The target is a nitrogen starvation response protein of the MSMEG_0570 family, from cyanobacteria (Cyanophyceae). The binding site lies mainly on strands and adjoining loops, where aliphatic side chains sit among acidic residues, glutamines and exposed backbone.

Target sequence: MPAVTFDIVWPDGSQDQFYSPSTVVHDYFQVGQGYALADFVHRSQTALTLASKRVEQRYGSPCSLALRQLQRVEQKASTFMDQPNAQVTILANDH

The binder is a nanobody of 119 residues, which starts as: QLQLVESGGGLVQAGGSLRLSCTASGRSHYMGWFRQGPGKEREFVALISRKDGTTYYADSVKGRFTISRDNAKNTLYLQMNSLKSEDTAVYYCAALIFRSSSETRKTYWGKGTRVTVSS

Every structure and outcome here is computed, and none rests on measurement. Residues are numbered sequentially along each chain, with no antibody scheme applied. Each round makes one or more swaps in the parent sequence, meaning the best design so far, and compares the variant with it.

Round 1 makes the swap Y56M, and the predicted binding verdict is favorable. The binder's Y56 lies against target G32, T89 and L91, and methionine keeps G32 and T89 while letting go of L91. No new contact explains the gain, though a flexible side chain may settle more easily on these strands in the current pose. M56 is carried forward.

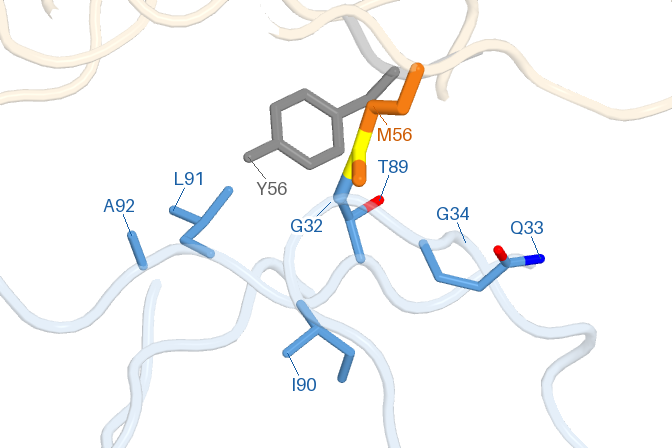
Y56M beside target G32, T89 and L91, with the old side chain gray, the new one orange and target residues blue. Here and below, any dashes link polar atoms that lie close in one sampled model; only those that persist from model to model count as bonds in the text.

With L96Y introduced in round 2, the binder's predicted affinity for the target rises. Tyrosine keeps the leucine's contacts with target V9 and Q15 and adds a hydrogen bond to the backbone of G13. Meanwhile, binder K106 loses its backbone hydrogen bond to target Q15, and binder T107 its bond to the G13 backbone. The trade seems worthwhile, perhaps because one side chain now supplies both packing and a polar anchor. Y96 joins the parent sequence.

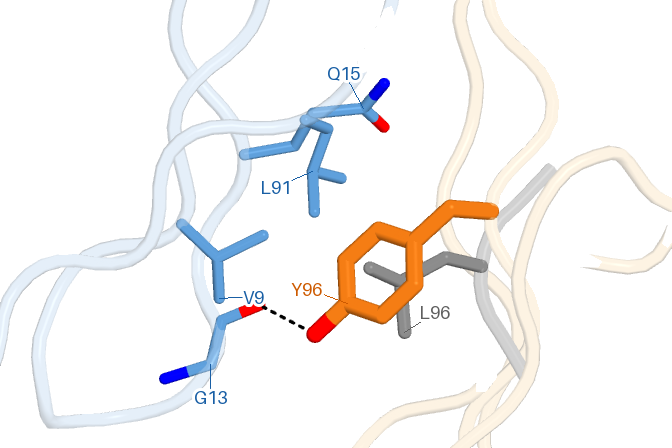
L96Y with target V9, G13 and Q15.

In round 3, the sequence containing H29N and I97Y is predicted to bind more tightly. Before and after, binder position 29 only grazes target D94, and position 97 only grazes target Q15. These contacts do not explain the gain, and neither swap can be credited alone. Both are kept.

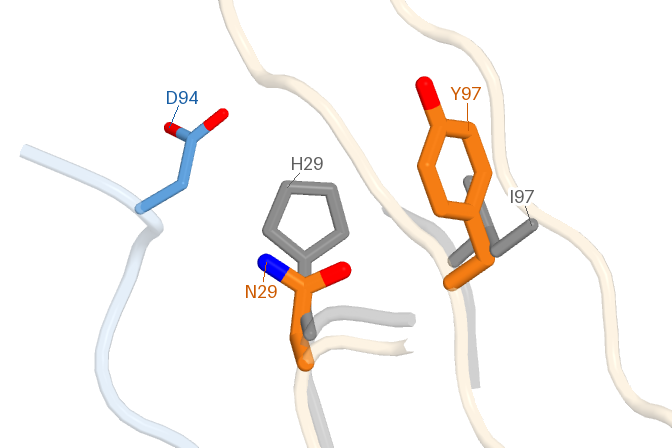
H29N and I97Y, shown with target D94.

After M56Y, Y96L and R99D in round 4, modelled binding is far worse than that of the parent sequence. Y56 gives up target Q33 for contact with L91 and a hydrogen bond to the A92 backbone. L96 cannot bond to the backbone of target G13 as tyrosine does, although the earlier bonds from binder K106 and T107 return. D99 loses the arginine's faint contact with target D94. Elsewhere, binder F44 leaves target Q87, and binder F98 leaves L91 and A92. Undoing two helpful swaps plausibly accounts for much of the drop, but each share is unknown. The variant is set aside.

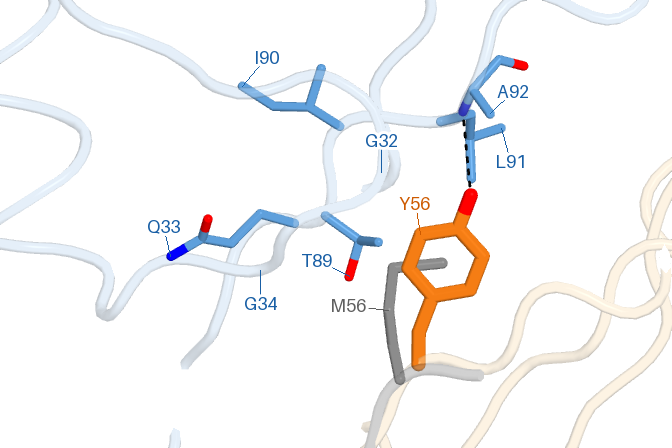
M56Y near target G32, Q33, T89, L91 and A92.

Round 5 sets Y30R against the parent sequence, and in predicted binding the parent has a large advantage. The binder's Y30 rests on target L91 and hydrogen-bonds to the A92 backbone. Arginine does both, and adds salt bridges to target D7 and D94 and a hydrogen bond to Q15. Binder L47 and M56 also gain contact with target V9 and L91, respectively.

However, the backbone hydrogen bonds from binder F44 to target P11 and from binder D59 to target Q87 disappear, and binder F98 comes off L91. Arginine suits the acidic neighborhood, but in this sequence accommodating it appears to cost more than it returns. Y30 stays.

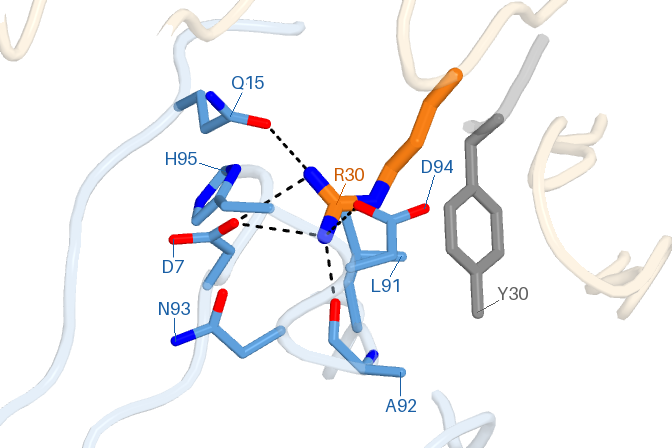
Y30R among target D7, Q15, L91, A92 and D94.

The expected effect of M56Y alone, in round 6, is that binding gets weaker. Tyrosine covers target G32, Q33 and T89 as methionine does, and adds a hydrogen bond to the G32 backbone, while binder E41 loses contact with target Q83. The result agrees with round 1 and shows that an added hydrogen bond need not improve a design. The parent sequence keeps M56.

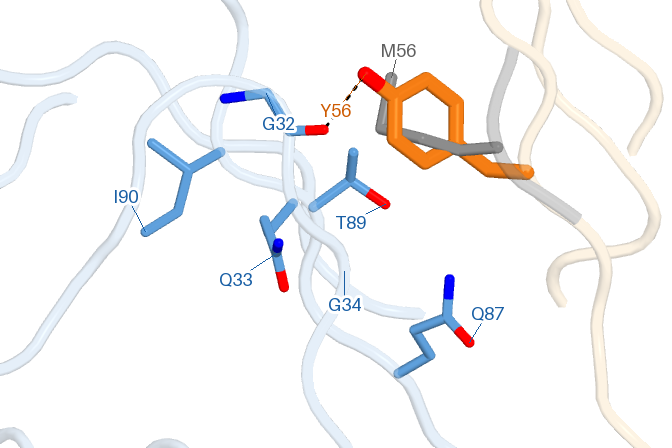
M56Y beside target G32, Q33 and T89.

For Y30Q in round 7, the computed binding verdict is strongly unfavorable. Glutamine still reaches target L91 but lacks the hydrogen bond to the A92 backbone, and binder F98 loses its hold on both L91 and A92. This suggests that Y30 supports a neighbor's packing as well as making its own contacts. The swap is dropped.

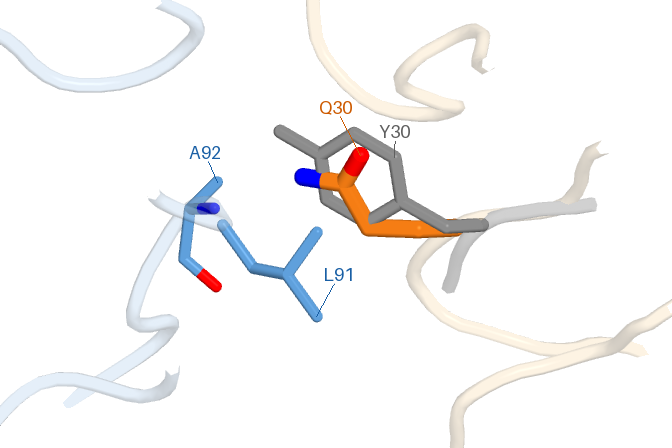
Y30Q with target L91 and A92.

With F98Q introduced in round 8's place of comparison still to be considered separately, round 8 itself combines Y96F, F98M and R105K, and predicted affinity falls sharply. F96 keeps target V9 and Q15 but, lacking the hydroxyl, loses the hydrogen bond to G13 along with the packing there. M98 retains target D7 and L91 and gives up A92 and N93. K105 preserves the salt bridge to target D7 but not the arginine's contacts with Q15 and Q17. Binder K106 and T107 regain their earlier bonds, and binder F44 leaves target Q87. Each swap looks conservative, yet each removes something, and this round cannot divide the blame. None is kept.

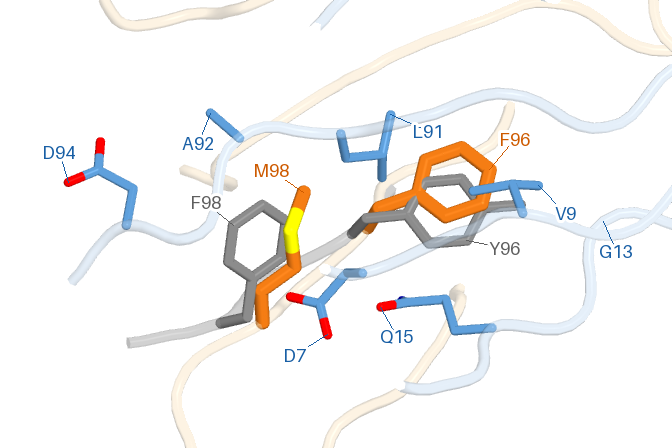
F98M and Y96F with target D7, V9, G13, Q15, L91 and A92.

In round 9, the sequence containing F98Q is predicted to bind about as tightly as the parent sequence. The phenylalanine ring lies against target D7, L91, A92 and N93, whereas glutamine touches L91 and hydrogen-bonds to D7. The polar bond may offset the lost packing, or that packing may be worth little. F98 remains.

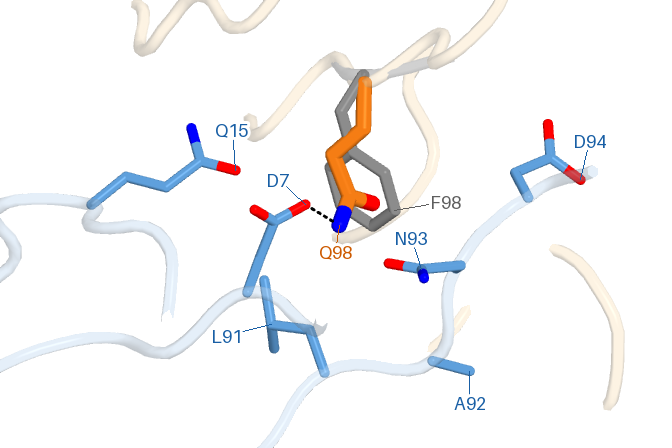
F98Q near target D7, L91, A92 and N93.

Modelled binding after F98L, in round 10, is on par with that of the parent sequence. Leucine keeps target D7 and L91 and loses A92 and N93, this time without a compensating hydrogen bond. The ring's extra reach therefore seems dispensable, which hints that round 8 suffers more from its other swaps. The parent sequence is unchanged.

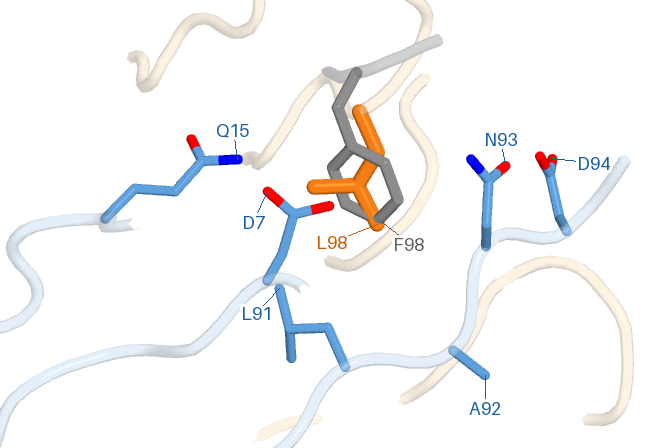
F98L near target D7, L91, A92 and N93.

Round 11 compares T107Q with the parent sequence, and predicted binding is a tie. The binder's T107 hydrogen-bonds to target Q15. The longer glutamine bonds to the target backbone at G13 and Q15, but binder Y96 stops packing against G13. The two binder residues may be competing for the same stretch of strand. T107 stays.

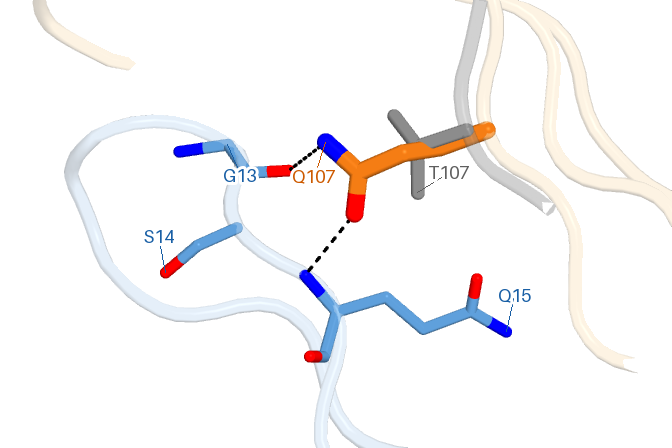
T107Q along target G13, S14 and Q15.

The expected effect of L47Y with R105H, in round 12, is that binding gets much weaker. In the parent sequence, L47 touches target T89, while R105 lies along target D7, Q15 and Q17 and forms a salt bridge with D7. The variant cannot be placed reliably on the target, so its contacts are unknown. A shorter, mostly neutral histidine could forfeit the salt bridge, and tyrosine could crowd position 47, but both ideas are conjecture. Neither swap is kept.

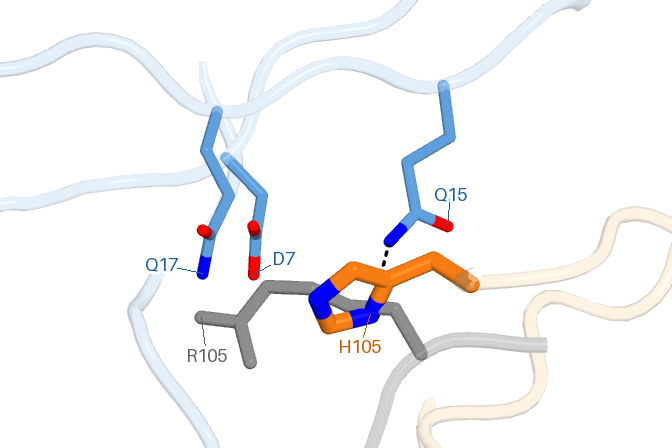
R105H with target D7, Q15 and Q17.

Looking at S101R in round 13, the predicted binding verdict is neutral. Neither serine nor arginine makes lasting contact with the target from this binder position. Positive charge seems to offer little without a partner in reach, and S101 remains.

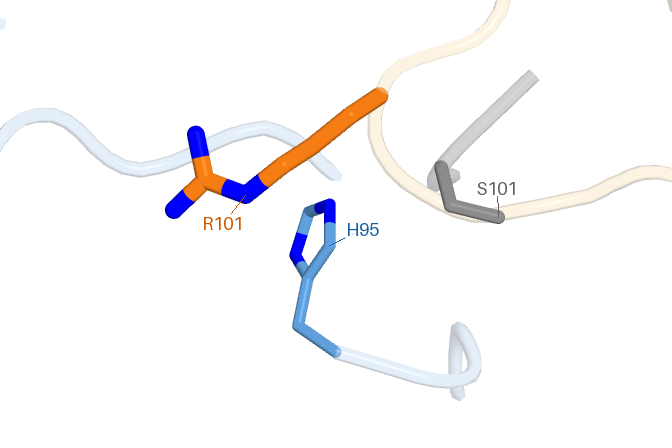
S101R and target H95, with the old binder laid onto the new pose.

With R99Q introduced in round 14, computed affinity holds steady. The binder's R99 only brushes target D94, and glutamine has no stable contact at all. So marginal a pairing of charges apparently contributes little. The parent sequence keeps R99.

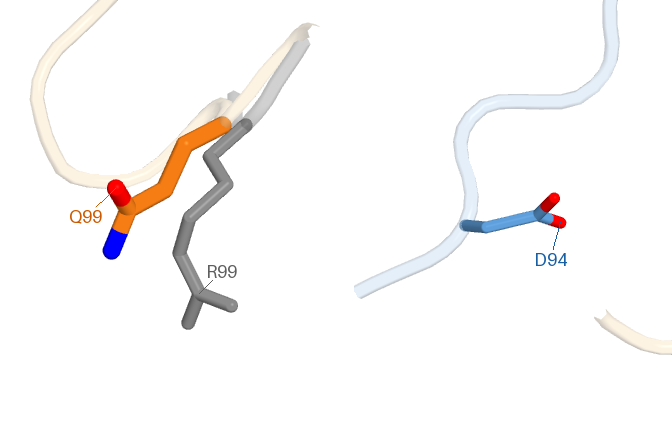
R99Q, shown with target D94.

In round 15, the sequence containing N29Y and Y30V is predicted to bind far more loosely. Y29 now rests on target D94, as does binder K51. The short valine, however, scarcely reaches target L91 and A92, and its side chain cannot hydrogen-bond to the A92 backbone. Given round 7, position 30 is the likelier cause, though this pair does not isolate it. Both swaps are dropped.

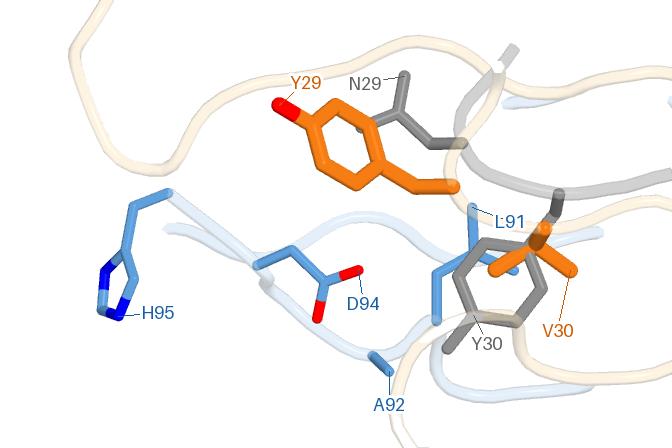
Y30V and N29Y with target L91, A92, D94 and H95.

After Y30R, M56Y and T107A in round 16, predicted binding is better than that of the parent sequence. The binder shifts on the target. R30 keeps the contact with target L91 and the bond to the A92 backbone, and adds salt bridges to D7 and D94 and a hydrogen bond to Q15. Y56 keeps target G32, exchanges Q33 and T89 for L91, and also bonds to the A92 backbone. A107 loses the threonine's bond to target Q15 and merely skims G13.

In the new pose, binder L47 meets target L91, and binder S49 and T104 hydrogen-bond to target D94 and D16, respectively. In exchange, binder F34 and R42 release target D12, and binder F44 loses its backbone bond to target P11. Y30R and M56Y each do harm alone, so their effect evidently depends on context. The small alanine may allow a pose that suits them, but T107A is not tested by itself. All three are carried forward.

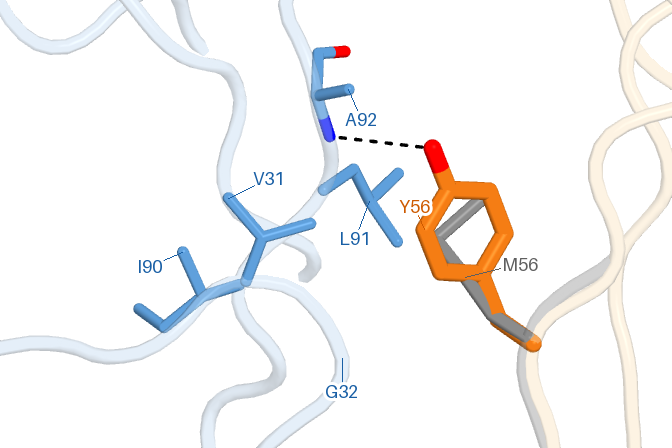
M56Y with target G32, L91 and A92, the old binder laid onto the new pose.

Round 17 sets N29H against the new parent sequence, and modelled binding comes out even. Either residue makes only glancing contact with target D94. Binder R30 gains packing against target D7, to no clear benefit, and N29 stays.

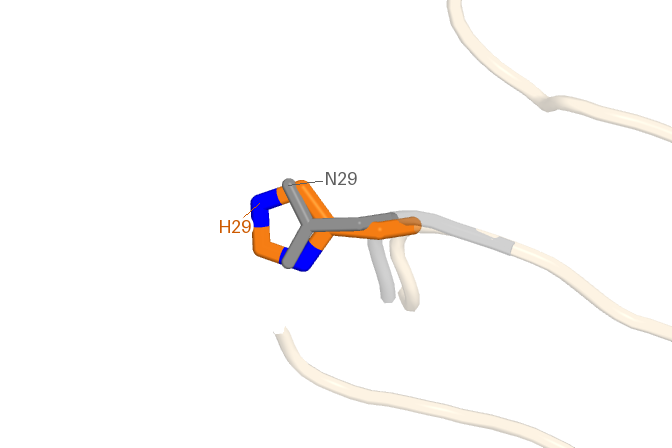
N29H, with no target residue close enough to be drawn.

The expected effect of F98N, in round 18, is that binding gets neither stronger nor weaker. In this pose F98 leans on target D94, while asparagine has no lasting contact. Binder S49 loses its bond to D94, but binder R30 gains packing on target D7 and D94, and binder R99 forms a salt bridge with D7. The neighbors appear to make up the difference, and F98 is retained.

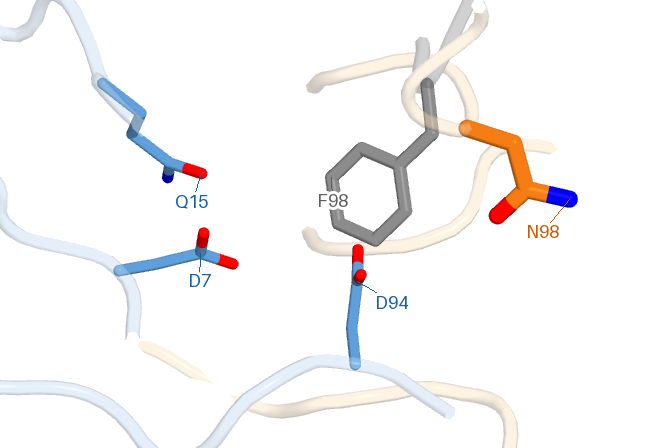
F98N with target D7, Q15 and D94.

The best design overall is that of round 16, which differs from the start by H29N, Y30R, L96Y, I97Y and T107A, with position 56 back at tyrosine. It is predicted to bind far better than the starting design, and its interface is modelled with confidence.

Final sequence: QLQLVESGGGLVQAGGSLRLSCTASGRSNRMGWFRQGPGKEREFVALISRKDGTTYYADSVKGRFTISRDNAKNTLYLQMNSLKSEDTAVYYCAAYYFRSSSETRKAYWGKGTRVTVSS

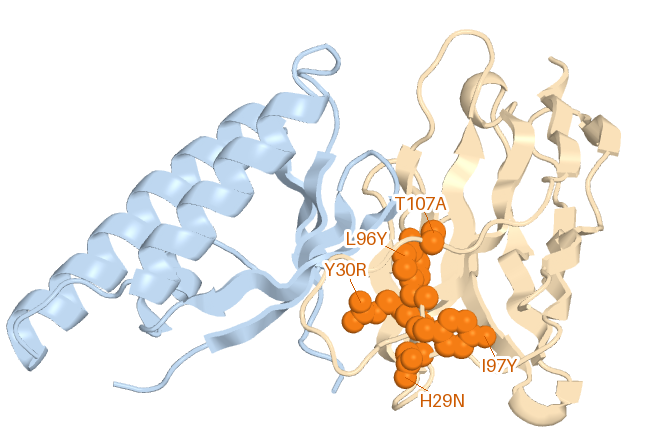
The whole final complex, with the target pale blue, the binder pale orange and the side chains that differ from the start as orange spheres.

Against this target, the predictions favor side chains that pack on the strands while hydrogen-bonding to exposed backbone. At binder position 96, that means tyrosine, which reaches target G13 and Q15. Position 30 needs a long side chain that covers target L91 and bonds to the A92 backbone. Tyrosine serves there, with methionine preferred at 56. Arginine also engages target D7 and D94, but is favored only in combination with Y56 and A107. Binder R105 pairs with target D7 and lies along Q15, and seems worth preserving, although it is replaced only alongside other swaps. Binder F34, F44, L47 and W109 supply the surrounding packing, and S49 and T104 bond to target aspartates.

The predictions tolerate the single swaps tried at binder positions 29, 98, 99, 101 and 107, but gain nothing from them. They disfavor glutamine at 30 and the variants carrying valine at 30, lacking the hydroxyl at 96, or pairing L47Y with R105H. They also caution against judging a swap by its own new bonds, since what it displaces elsewhere in the interface may matter more.